Changing a minibinder against a Mn-dependent transcriptional regulator

The target is a Mn-dependent transcriptional regulator from the Terrabacteria group.

Target sequence: MSLVLHESAEMYLETIYLLQQRSDNVRAVDIAAEMGFSKPTISEWMGKLKKEGLISAAANGSIILSEHGEKIAQSIYERHTVLNQIFQLIGVSPDVAVHDACRIEHYISDETFKCLKVYFADALKDAPQEEDESETK

Starting binder sequence: GLAEAHRRFRQGARKVRRELRRFRRDVGGMSPEEAARAFDDVENNMYDVKAGANDADEEAEIDRLLAILHAIYLRYLRANGLDPALLYRNQ

Structure prediction before any mutation:
Amino acid sequence: MSLVLHESAEMYLETIYLLQQRSDNVRAVDIAAEMGFSKPTISEWMGKLKKEGLISAAANGSIILSEHGEKIAQSIYERHTVLNQIFQLIGVSPDVAVHDACRIEHYISDETFKCLKVYFADALKDAPQEEDESETK
Amino acid sequence: GLAEAHRRFRQGARKVRRELRRFRRDVGGMSPEEAARAFDDVENNMYDVKAGANDADEEAEIDRLLAILHAIYLRYLRANGLDPALLYRNQ
């Protein structure tokens, strides 16, 4: 039986996704530093993610999300963003909202998340947005 | 494809083998700060290559190189009266 836990895999994939927004060259040791885990622990998890077809290595040795891994990471990142915004809309302070979003995004059902998005759809239109995609690179 | 992935791994493995040989040659003349930086650089590059491994044999190859690197640095630490636990500070 695969021991790659759904929540653990999502956490690593999201971390890789976010690091790739800041760097062309995401190394396993950068992931270790970002998450505060040991190098051997990260090395073990990268092996598991490769075996599951969720990551690969580029020619320069950097970690690359597969198409499937990227879709998972993007989905979790959306959950993080939307839950954070919902919590702030209902009056939770920004720091607590981010913290609670991080805690919940891996465990909430897809059904519950979709219902939350629908319920808050109009309010979410007014939420602050990240910068648009017009930047080069 | 798979052939390209194995070629990439072999290239990375050759690079870290050269770095290991260079470290083995040079570490005895380094200060503790220089040795720690050099060790960390080689170790990190070995983990980068291991991340690109395509099968268990390729992973095991890098693990053997890591074991050699650790043995060299541990010998350096002992020869210089430094705490062997420093090997694990960057883990």
């Amino acid at each position: 039986m695969s021991l790659v836990l759904h929540e653990s895999a999502e956490m690593y994939l999201e971390t890789i996704y976010l690091l790739q927004q800041r760097s062309d060259n995401v190394r396993a040791v950068d992931i270790a530093a970002e998450m505060g885990f040991s190098k051997p622990t990260i090395s073990e998890w990268m092996g598991k993610l490769k075996k599951e077809g969720l990551i690969s290595a580029a020619a320069n040795g950097s970690i690359i999300l597969s198409e499937h891994g990227e879709k998972i990471a993007q989905s979790i990142y959306e959950r993080h963003t939307v839950l954070n915004q919902i919590f702030q809309l209902i009056g939770v302070s920004p720091d607590v909202a981010v913290h609670d979003a991080c805690r919940i995004e891996h465990y909430i059902s897809d059904e519950t998340f979709k219902c939350l998005k629908v319920y808050f759809a109009d309010a979410l239109k007014d939420a602050p947005q990240e910068e648009d995609e017009s930047e080069t690179k | 494809g798979l052939a390209e992935a194995h070629r990439r791994f072999r290239q990375g493995a050759r690079k870290v083998r050269r770095e290991l040989r260079r470290f083995r040659r040079d570490v005895g003349g380094m200060s503790p700060e220089e040795a720690a930086r050099a060790f960390d650089d080689v170790e990190n590059n070995m983990y980068d290559v291991k991340a690109g491994a395509n099968d268990a044999d390729e992973e095991a190859e890098i693990d053997r190189l890591l074991a050699i690197l650790h043995a060299i640095y541990l010998r350096y630490l002992r020869a210089n009266g430094l705490d062997p636990a420093l090997l694990y500070r960057n883990q």

All structures and binding outcomes here are computed predictions, not laboratory measurements.

Step 1. The starting binder takes K15R in its first helix and G52L in its second. Neither old residue has dependable contacts, because the starting design cannot be placed reliably on the target. The variant comes out ahead in the prediction, and both changes are kept. Leu52 rests against the target's Ala57, Ala59 and Gly61, while Arg15 finds no lasting partner. Leucine probably supplies nonpolar surface and steadies the helix, although the two changes are not tested apart.

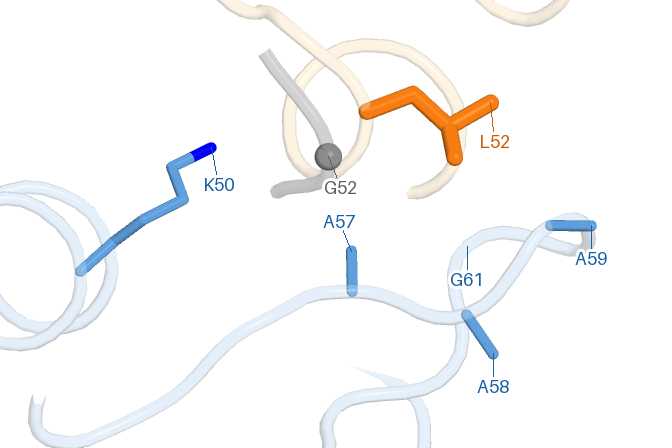
G52L near target Lys50, Ala57, Ala59 and Gly61, with the old side chain in gray, the new one in orange and target residues in blue. Each close-up shows one of several predicted models, with close polar atoms joined by dashes; the text goes by what most predictions agree on, which may be fewer bonds.

Step 2. R8E and Y47F alter the binder's Arg8, which touches target Ala59 from the first helix, and Tyr47, which lies against target Lys39 and Ser43 from the second. The pair scores far below the best design so far and is dropped. No reliable binding arrangement remains. Reversing the charge at position 8 or removing the tyrosine hydroxyl could each be responsible.

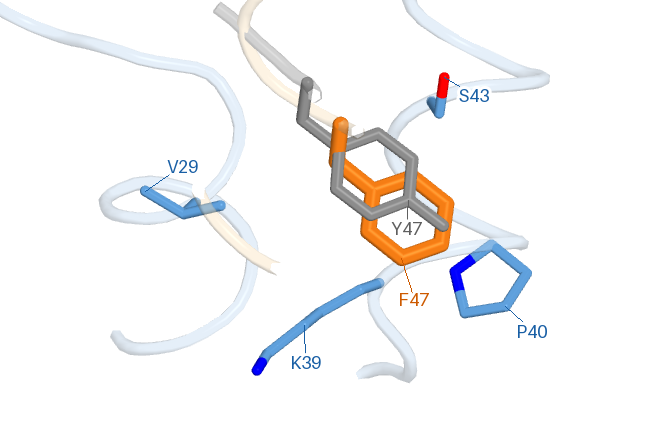
Y47F with target Val29, Lys39, Pro40 and Ser43.

Step 3. In the binder's second helix, Glu43 forms a salt bridge with target Lys39, and Lys50 hydrogen-bonds to target Ser43. Replacing them through E43Y and K50L is predicted to weaken binding greatly, so neither change stays. The binder's placement becomes uncertain. Tyrosine lacks the negative charge and leucine's side chain cannot hydrogen-bond, so either loss may matter.

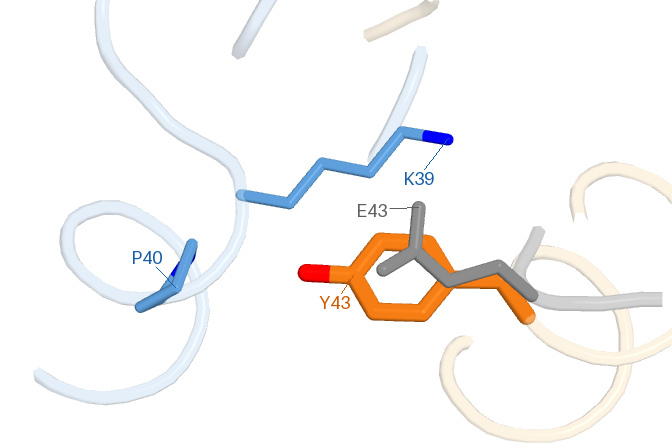
E43Y beside target Lys39 and Pro40.

Step 4. D40E and N44L act on the same helix, where Asp40 pairs with the charge of target Lys39, and Asn44 hydrogen-bonds to that lysine while touching target Val29. The modelled interface deteriorates sharply, and the variant is discarded. Its contacts cannot be read with confidence. A longer acid may fit poorly, and leucine gives up the amide that suits a charged neighbour.

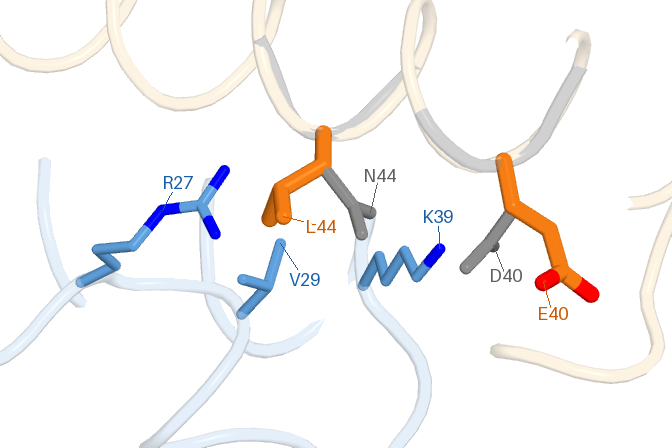
N44L and D40E, overlaid on the earlier design's pose, with target Arg27, Val29 and Lys39.

Step 5. L52F enlarges the leucine lying on target Ala57, Ala59 and Gly61, while Q91F replaces the binder's terminal glutamine, which has no persistent contact. This design comes out far behind in the prediction and is set aside. It has no well-defined position on the target. A rigid ring may be too bulky at position 52, though the terminal phenylalanine could also contribute.

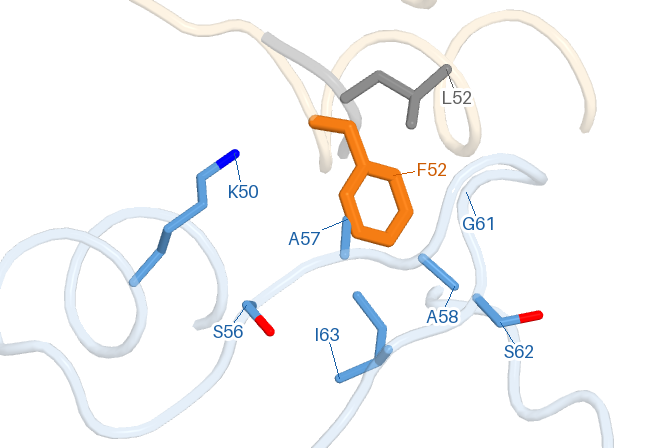
L52F, overlaid on the earlier design's pose, among target Lys50, Ala57, Gly61 and Ile63.

Step 6. D40E is now made alone, lengthening the binder aspartate that bridges to target Lys39. The result scores far below the best design so far, and Asp40 stays. The model no longer settles on a bound arrangement. Since the charge is unchanged, the extra length or flexibility of glutamate is the likely problem. This change would suffice to explain step 4, leaving the effect of N44L unknown.

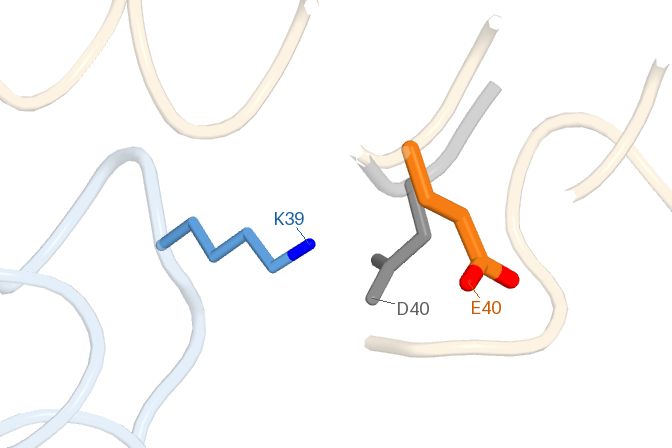
D40E next to target Lys39.

Step 7. K50L removes the binder lysine that hydrogen-bonds to target Ser43, and Q91R puts a charge on the unengaged terminal residue. Together they are predicted to weaken binding severely, and both are dropped. The complex is too uncertain to assign contacts. K50L is shared with step 3, which suggests that the lysine matters, but in both cases a second change accompanies it.

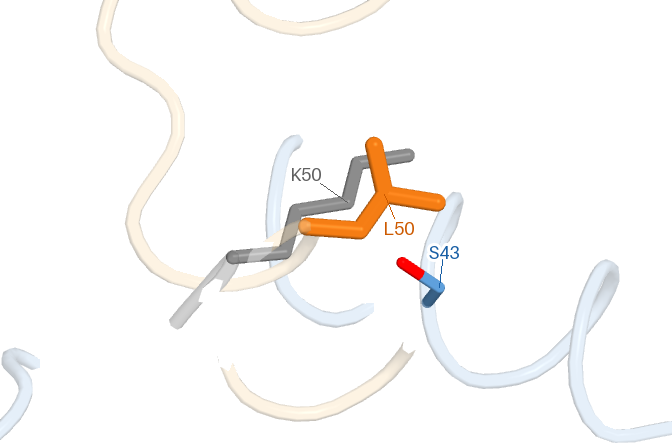
K50L in the binder, beside target Ser43.

Step 8. R8I exchanges the first-helix arginine that touches target Ala59 for a branched, nonpolar residue. The modelled interface improves, making this the best design so far. Ile8 reaches both Ala57 and Ala59 of the target, whose methyl groups plausibly suit a compact hydrophobe better than a long, charged chain. Elsewhere, binder Tyr47 gains contact with target Pro40 and trades its packing against Ser43 for a backbone hydrogen bond, and binder Asp48 bonds to the backbone of target Ala28. The binder also loses its Asp40 salt bridge and the backbone bond from Ala51 to target Lys50, so neither seems indispensable here.

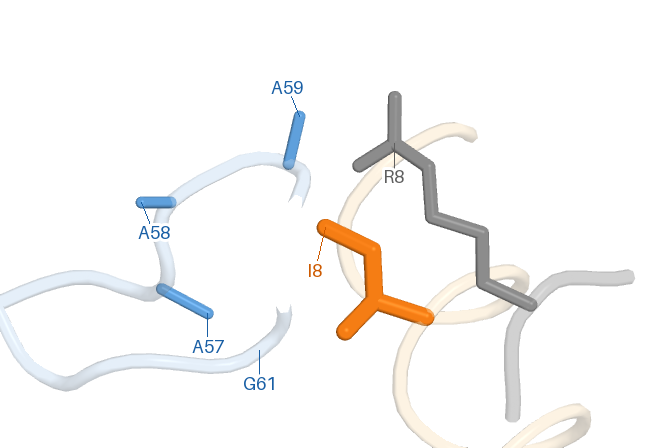
R8I with target Ala57, Ala58, Ala59 and Gly61.

Step 9. A53W and N90Q change two binder loop residues: Ala53 only grazes target Lys50, and Asn90 only grazes target Lys39. The prediction is about level with the best design so far, and neither is adopted. Trp53 lies against target Gly47, Lys50 and Lys51, with a backbone hydrogen bond to that Lys50, while Gln90 remains peripheral. The binder shifts, regaining the Asp40 salt bridge and side-chain contacts with target Ser43 but giving up several contacts acquired in step 8. Gains and losses appear to cancel.

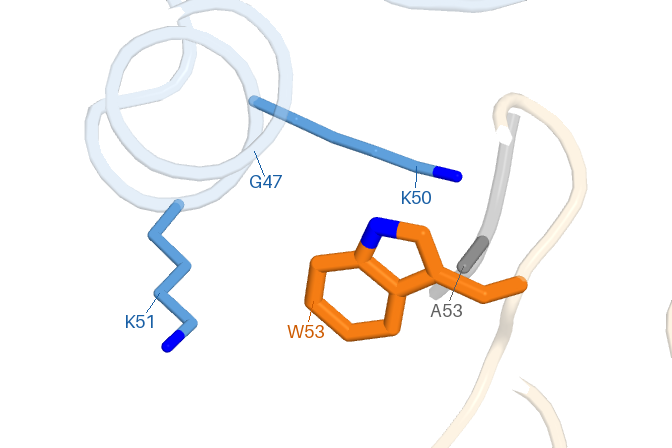
A53W alongside target Gly47, Lys50 and Lys51.

Step 10. Binder Tyr47 covers target Lys39 and Pro40 and makes a backbone hydrogen bond to Ser43, while binder Ala53 brushes target Lys50. With Y47Q and A53Q, the design falls far behind in the prediction and is not retained. No trustworthy placement emerges. Glutamine probably cannot replace the broad ring against proline and the lysine's carbon chain, although A53Q may share the blame.

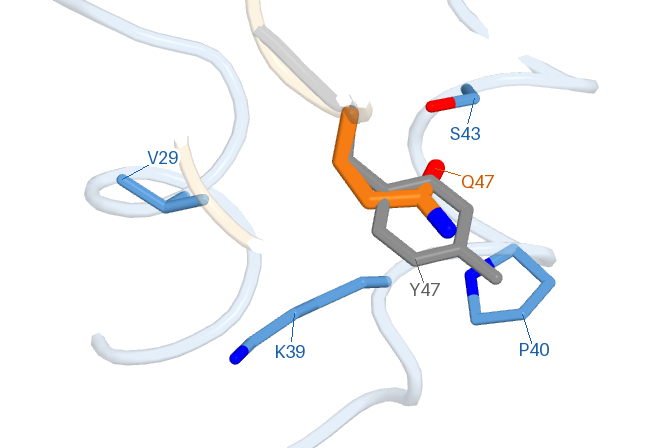
Y47Q, overlaid on the earlier design's pose, with target Val29, Lys39, Pro40 and Ser43.

Step 11. D48E extends a second-helix aspartate that nestles against target Arg27 and Val29, forms a salt bridge with that arginine, and hydrogen-bonds to the backbone of Ala28 and Val29. This single change is predicted to weaken binding greatly, so Asp48 remains. The variant cannot be positioned with confidence. Backbone groups have little freedom to follow a moving partner, so one added methylene may carry the carboxylate out of register.

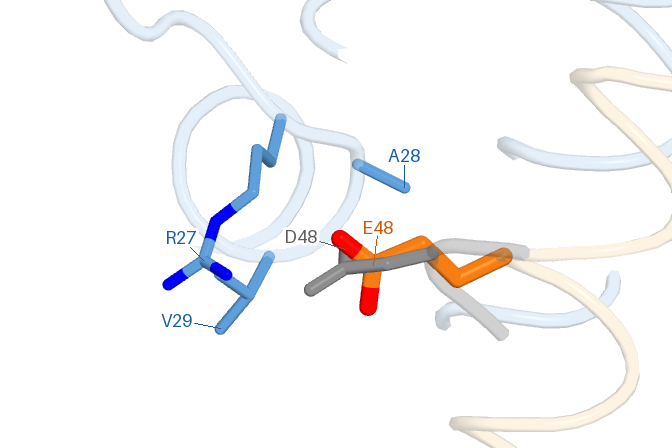
D48E near target Arg27, Ala28 and Val29.

Step 12. K50S shortens the binder lysine now resting against target Ser43, and L52G removes the side chain that currently touches target Gly61. The variant scores far below the best design so far and is abandoned. Like the starting design, which also has Gly52, it lacks a dependable bound position. That fits a need for leucine here, but the serine's share cannot be separated.

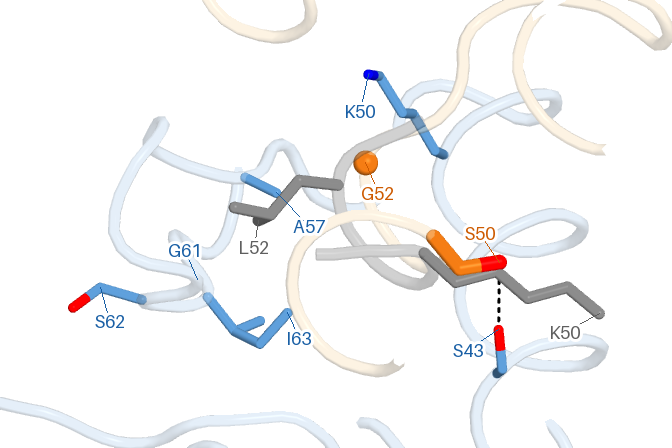
L52G and K50S in the binder, with target Ser43, Lys50, Ala57, Gly61 and Ile63.

Step 13. I8Y puts a ring in place of the isoleucine on target Ala57 and Ala59, and E59S alters a third-helix residue with no regular target partner. The pair comes out behind in the prediction and is not kept. Tyr8 touches target Ala57, Ala58 and Ala59, while binder Ser59 stays unengaged. The contacts do not explain the decline. Tyrosine may fit less neatly, or serine may destabilize its helix.

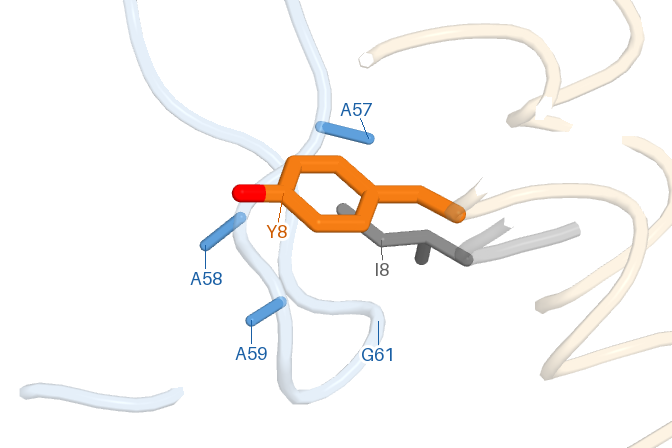
I8Y beside target Ala57, Ala58, Ala59 and Gly61.

Step 14. The binder's Ala51, in the second helix, sits against target Met46, and its Ala53 lightly meets target Lys50. After A51Y and A53E, the modelled interface deteriorates severely, so both alanines stay. The new side chains have no reliable contacts to inspect. Tyrosine may be too large and rigid for the space by Met46, though the added loop charge is another possible cause.

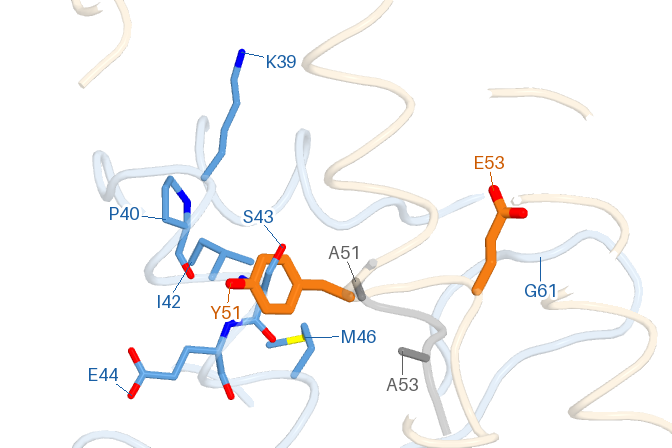
A51Y and A53E, overlaid on the earlier design's pose, with target residues including Ile42, Ser43, Met46 and Gly61.

Step 15. A51L replaces the same alanine beside target Met46, and D63R reverses a charge in the binder's third helix that has no lasting target contact. The combination is predicted to strengthen binding greatly and becomes the best design so far. Leu51 fits against target Met46, Lys50, Ala57 and Ile63, with a backbone hydrogen bond to that lysine, while binder Arg63 remains unengaged. The binder shifts: its Asp40 regains the bridge to target Lys39, its Asn45 bonds to target Arg27, and its Tyr47 returns to packing against target Ser43 in place of the backbone bond. Its Ile8 and Asp48 lose some packing. Filling a largely nonpolar hollow is the likeliest benefit, although D63R could help indirectly.

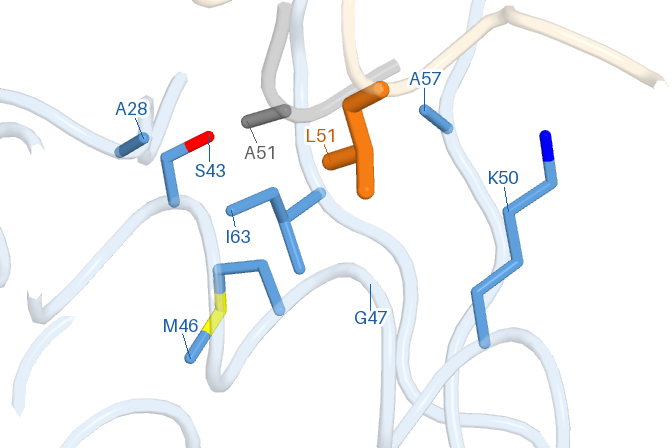
A51L among target Met46, Gly47, Lys50, Ala57 and Ile63.

Step 16. E43K and K50E reverse the charges of binder Glu43, which bridges to target Lys39, and binder Lys50, which hydrogen-bonds to target Ser43. The swap scores far below the best design so far and is rejected. Confidence in the bound arrangement is lost. Net charge is unchanged, so where the charges sit seems to matter: Lys43 may repel target Lys39, and Glu50 may not reproduce the serine contact.

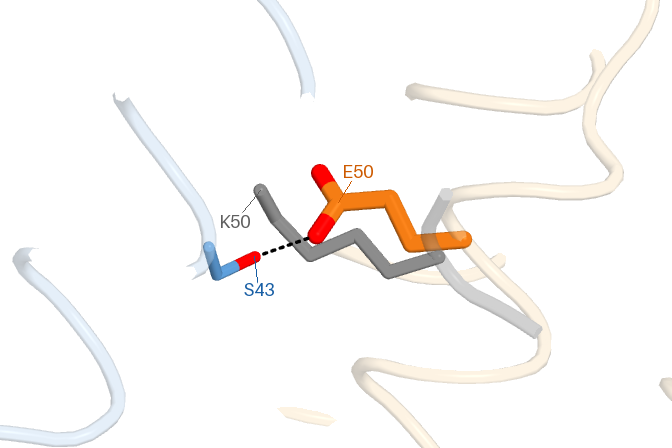
K50E in the binder, near target Ser43.

Step 17. A60R changes a third-helix alanine without a consistent target partner, and Q91R replaces the terminal glutamine, which now touches target Ser38. Predicted binding is essentially unchanged, and neither is carried forward. Arg60 finds no partner either. Arg91 keeps the Ser38 contact but brings its positive charge close to target Lys39, which the flexible end of a chain can perhaps tolerate.

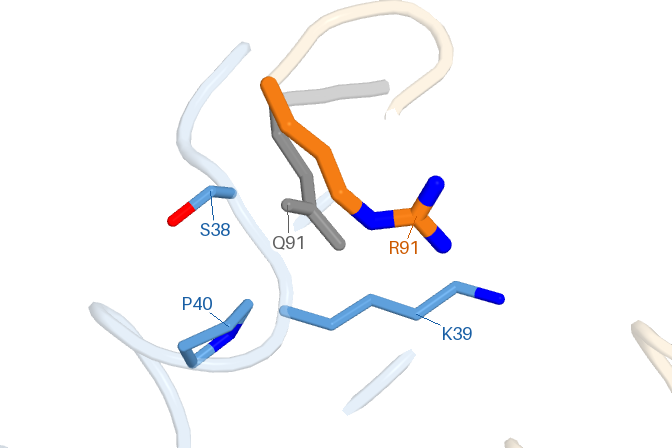
Q91R with target Ser38, Lys39 and Pro40.

Step 18. D40N turns the binder aspartate bridging to target Lys39 into a neutral amide of similar size. It scores about level with the best design so far, which keeps Asp40. Asn40 hydrogen-bonds to the same lysine. Taken with step 6, this suggests that length matters more than charge here, although the two changes are made in different backgrounds.

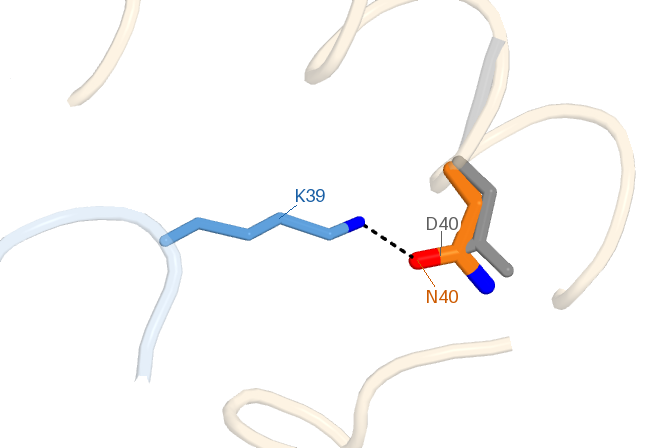
D40N beside target Lys39.

The best design overall comes from step 15 and carries R8I, K15R, A51L, G52L and D63R. It scores far above the starting design, and its interface is predicted with confidence.

Final binder sequence: GLAEAHRIFRQGARRVRRELRRFRRDVGGMSPEEAARAFDDVENNMYDVKLLANDADEEAEIRRLLAILHAIYLRYLRANGLDPALLYRNQ

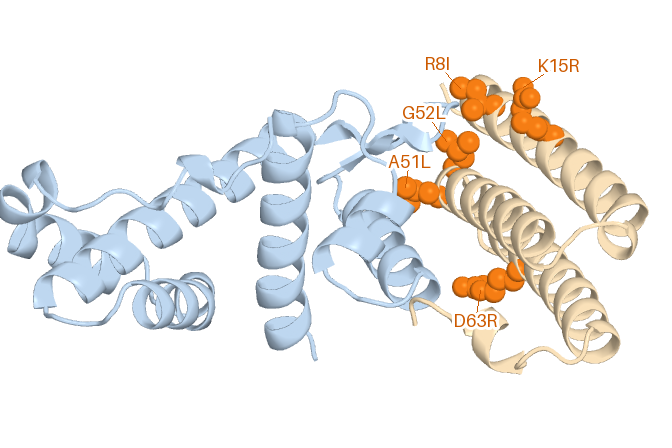
The whole final complex, with the target in pale blue, the binder in pale orange and side chains that differ from the start as orange spheres.

Against this target, the predictions favor an interface carried mainly by the binder's second helix, with a nonpolar end and a polar end. The nonpolar end suits medium-sized aliphatic side chains: Leu51 among target Met46, Lys50, Ala57 and Ile63, Leu52 on target Ala57 and Ala59, and, from the first helix, Ile8 on target Ala59. Of these, only Ile8 is introduced by itself.

At the polar end, the predictions favor surrounding target Lys39 with a short aspartate or asparagine at binder position 40, the acid of Glu43, the amide of Asn44 and the ring of Tyr47. The binder's Asn45 and Asp48 engage target Arg27, and its Lys50 hydrogen-bonds to target Ser43.

The clearest thing to avoid is lengthening binder Asp40 or Asp48 to glutamate, since each change alone greatly weakens predicted binding. Paired changes argue, less directly, against aromatic rings at binder positions 8, 51 and 52, glycine at 52, and replacing Glu43, Tyr47 or Lys50. Larger side chains in the binder's loop at 53 or at its tail bring no predicted gain in the combinations tried, even when they touch more of the target.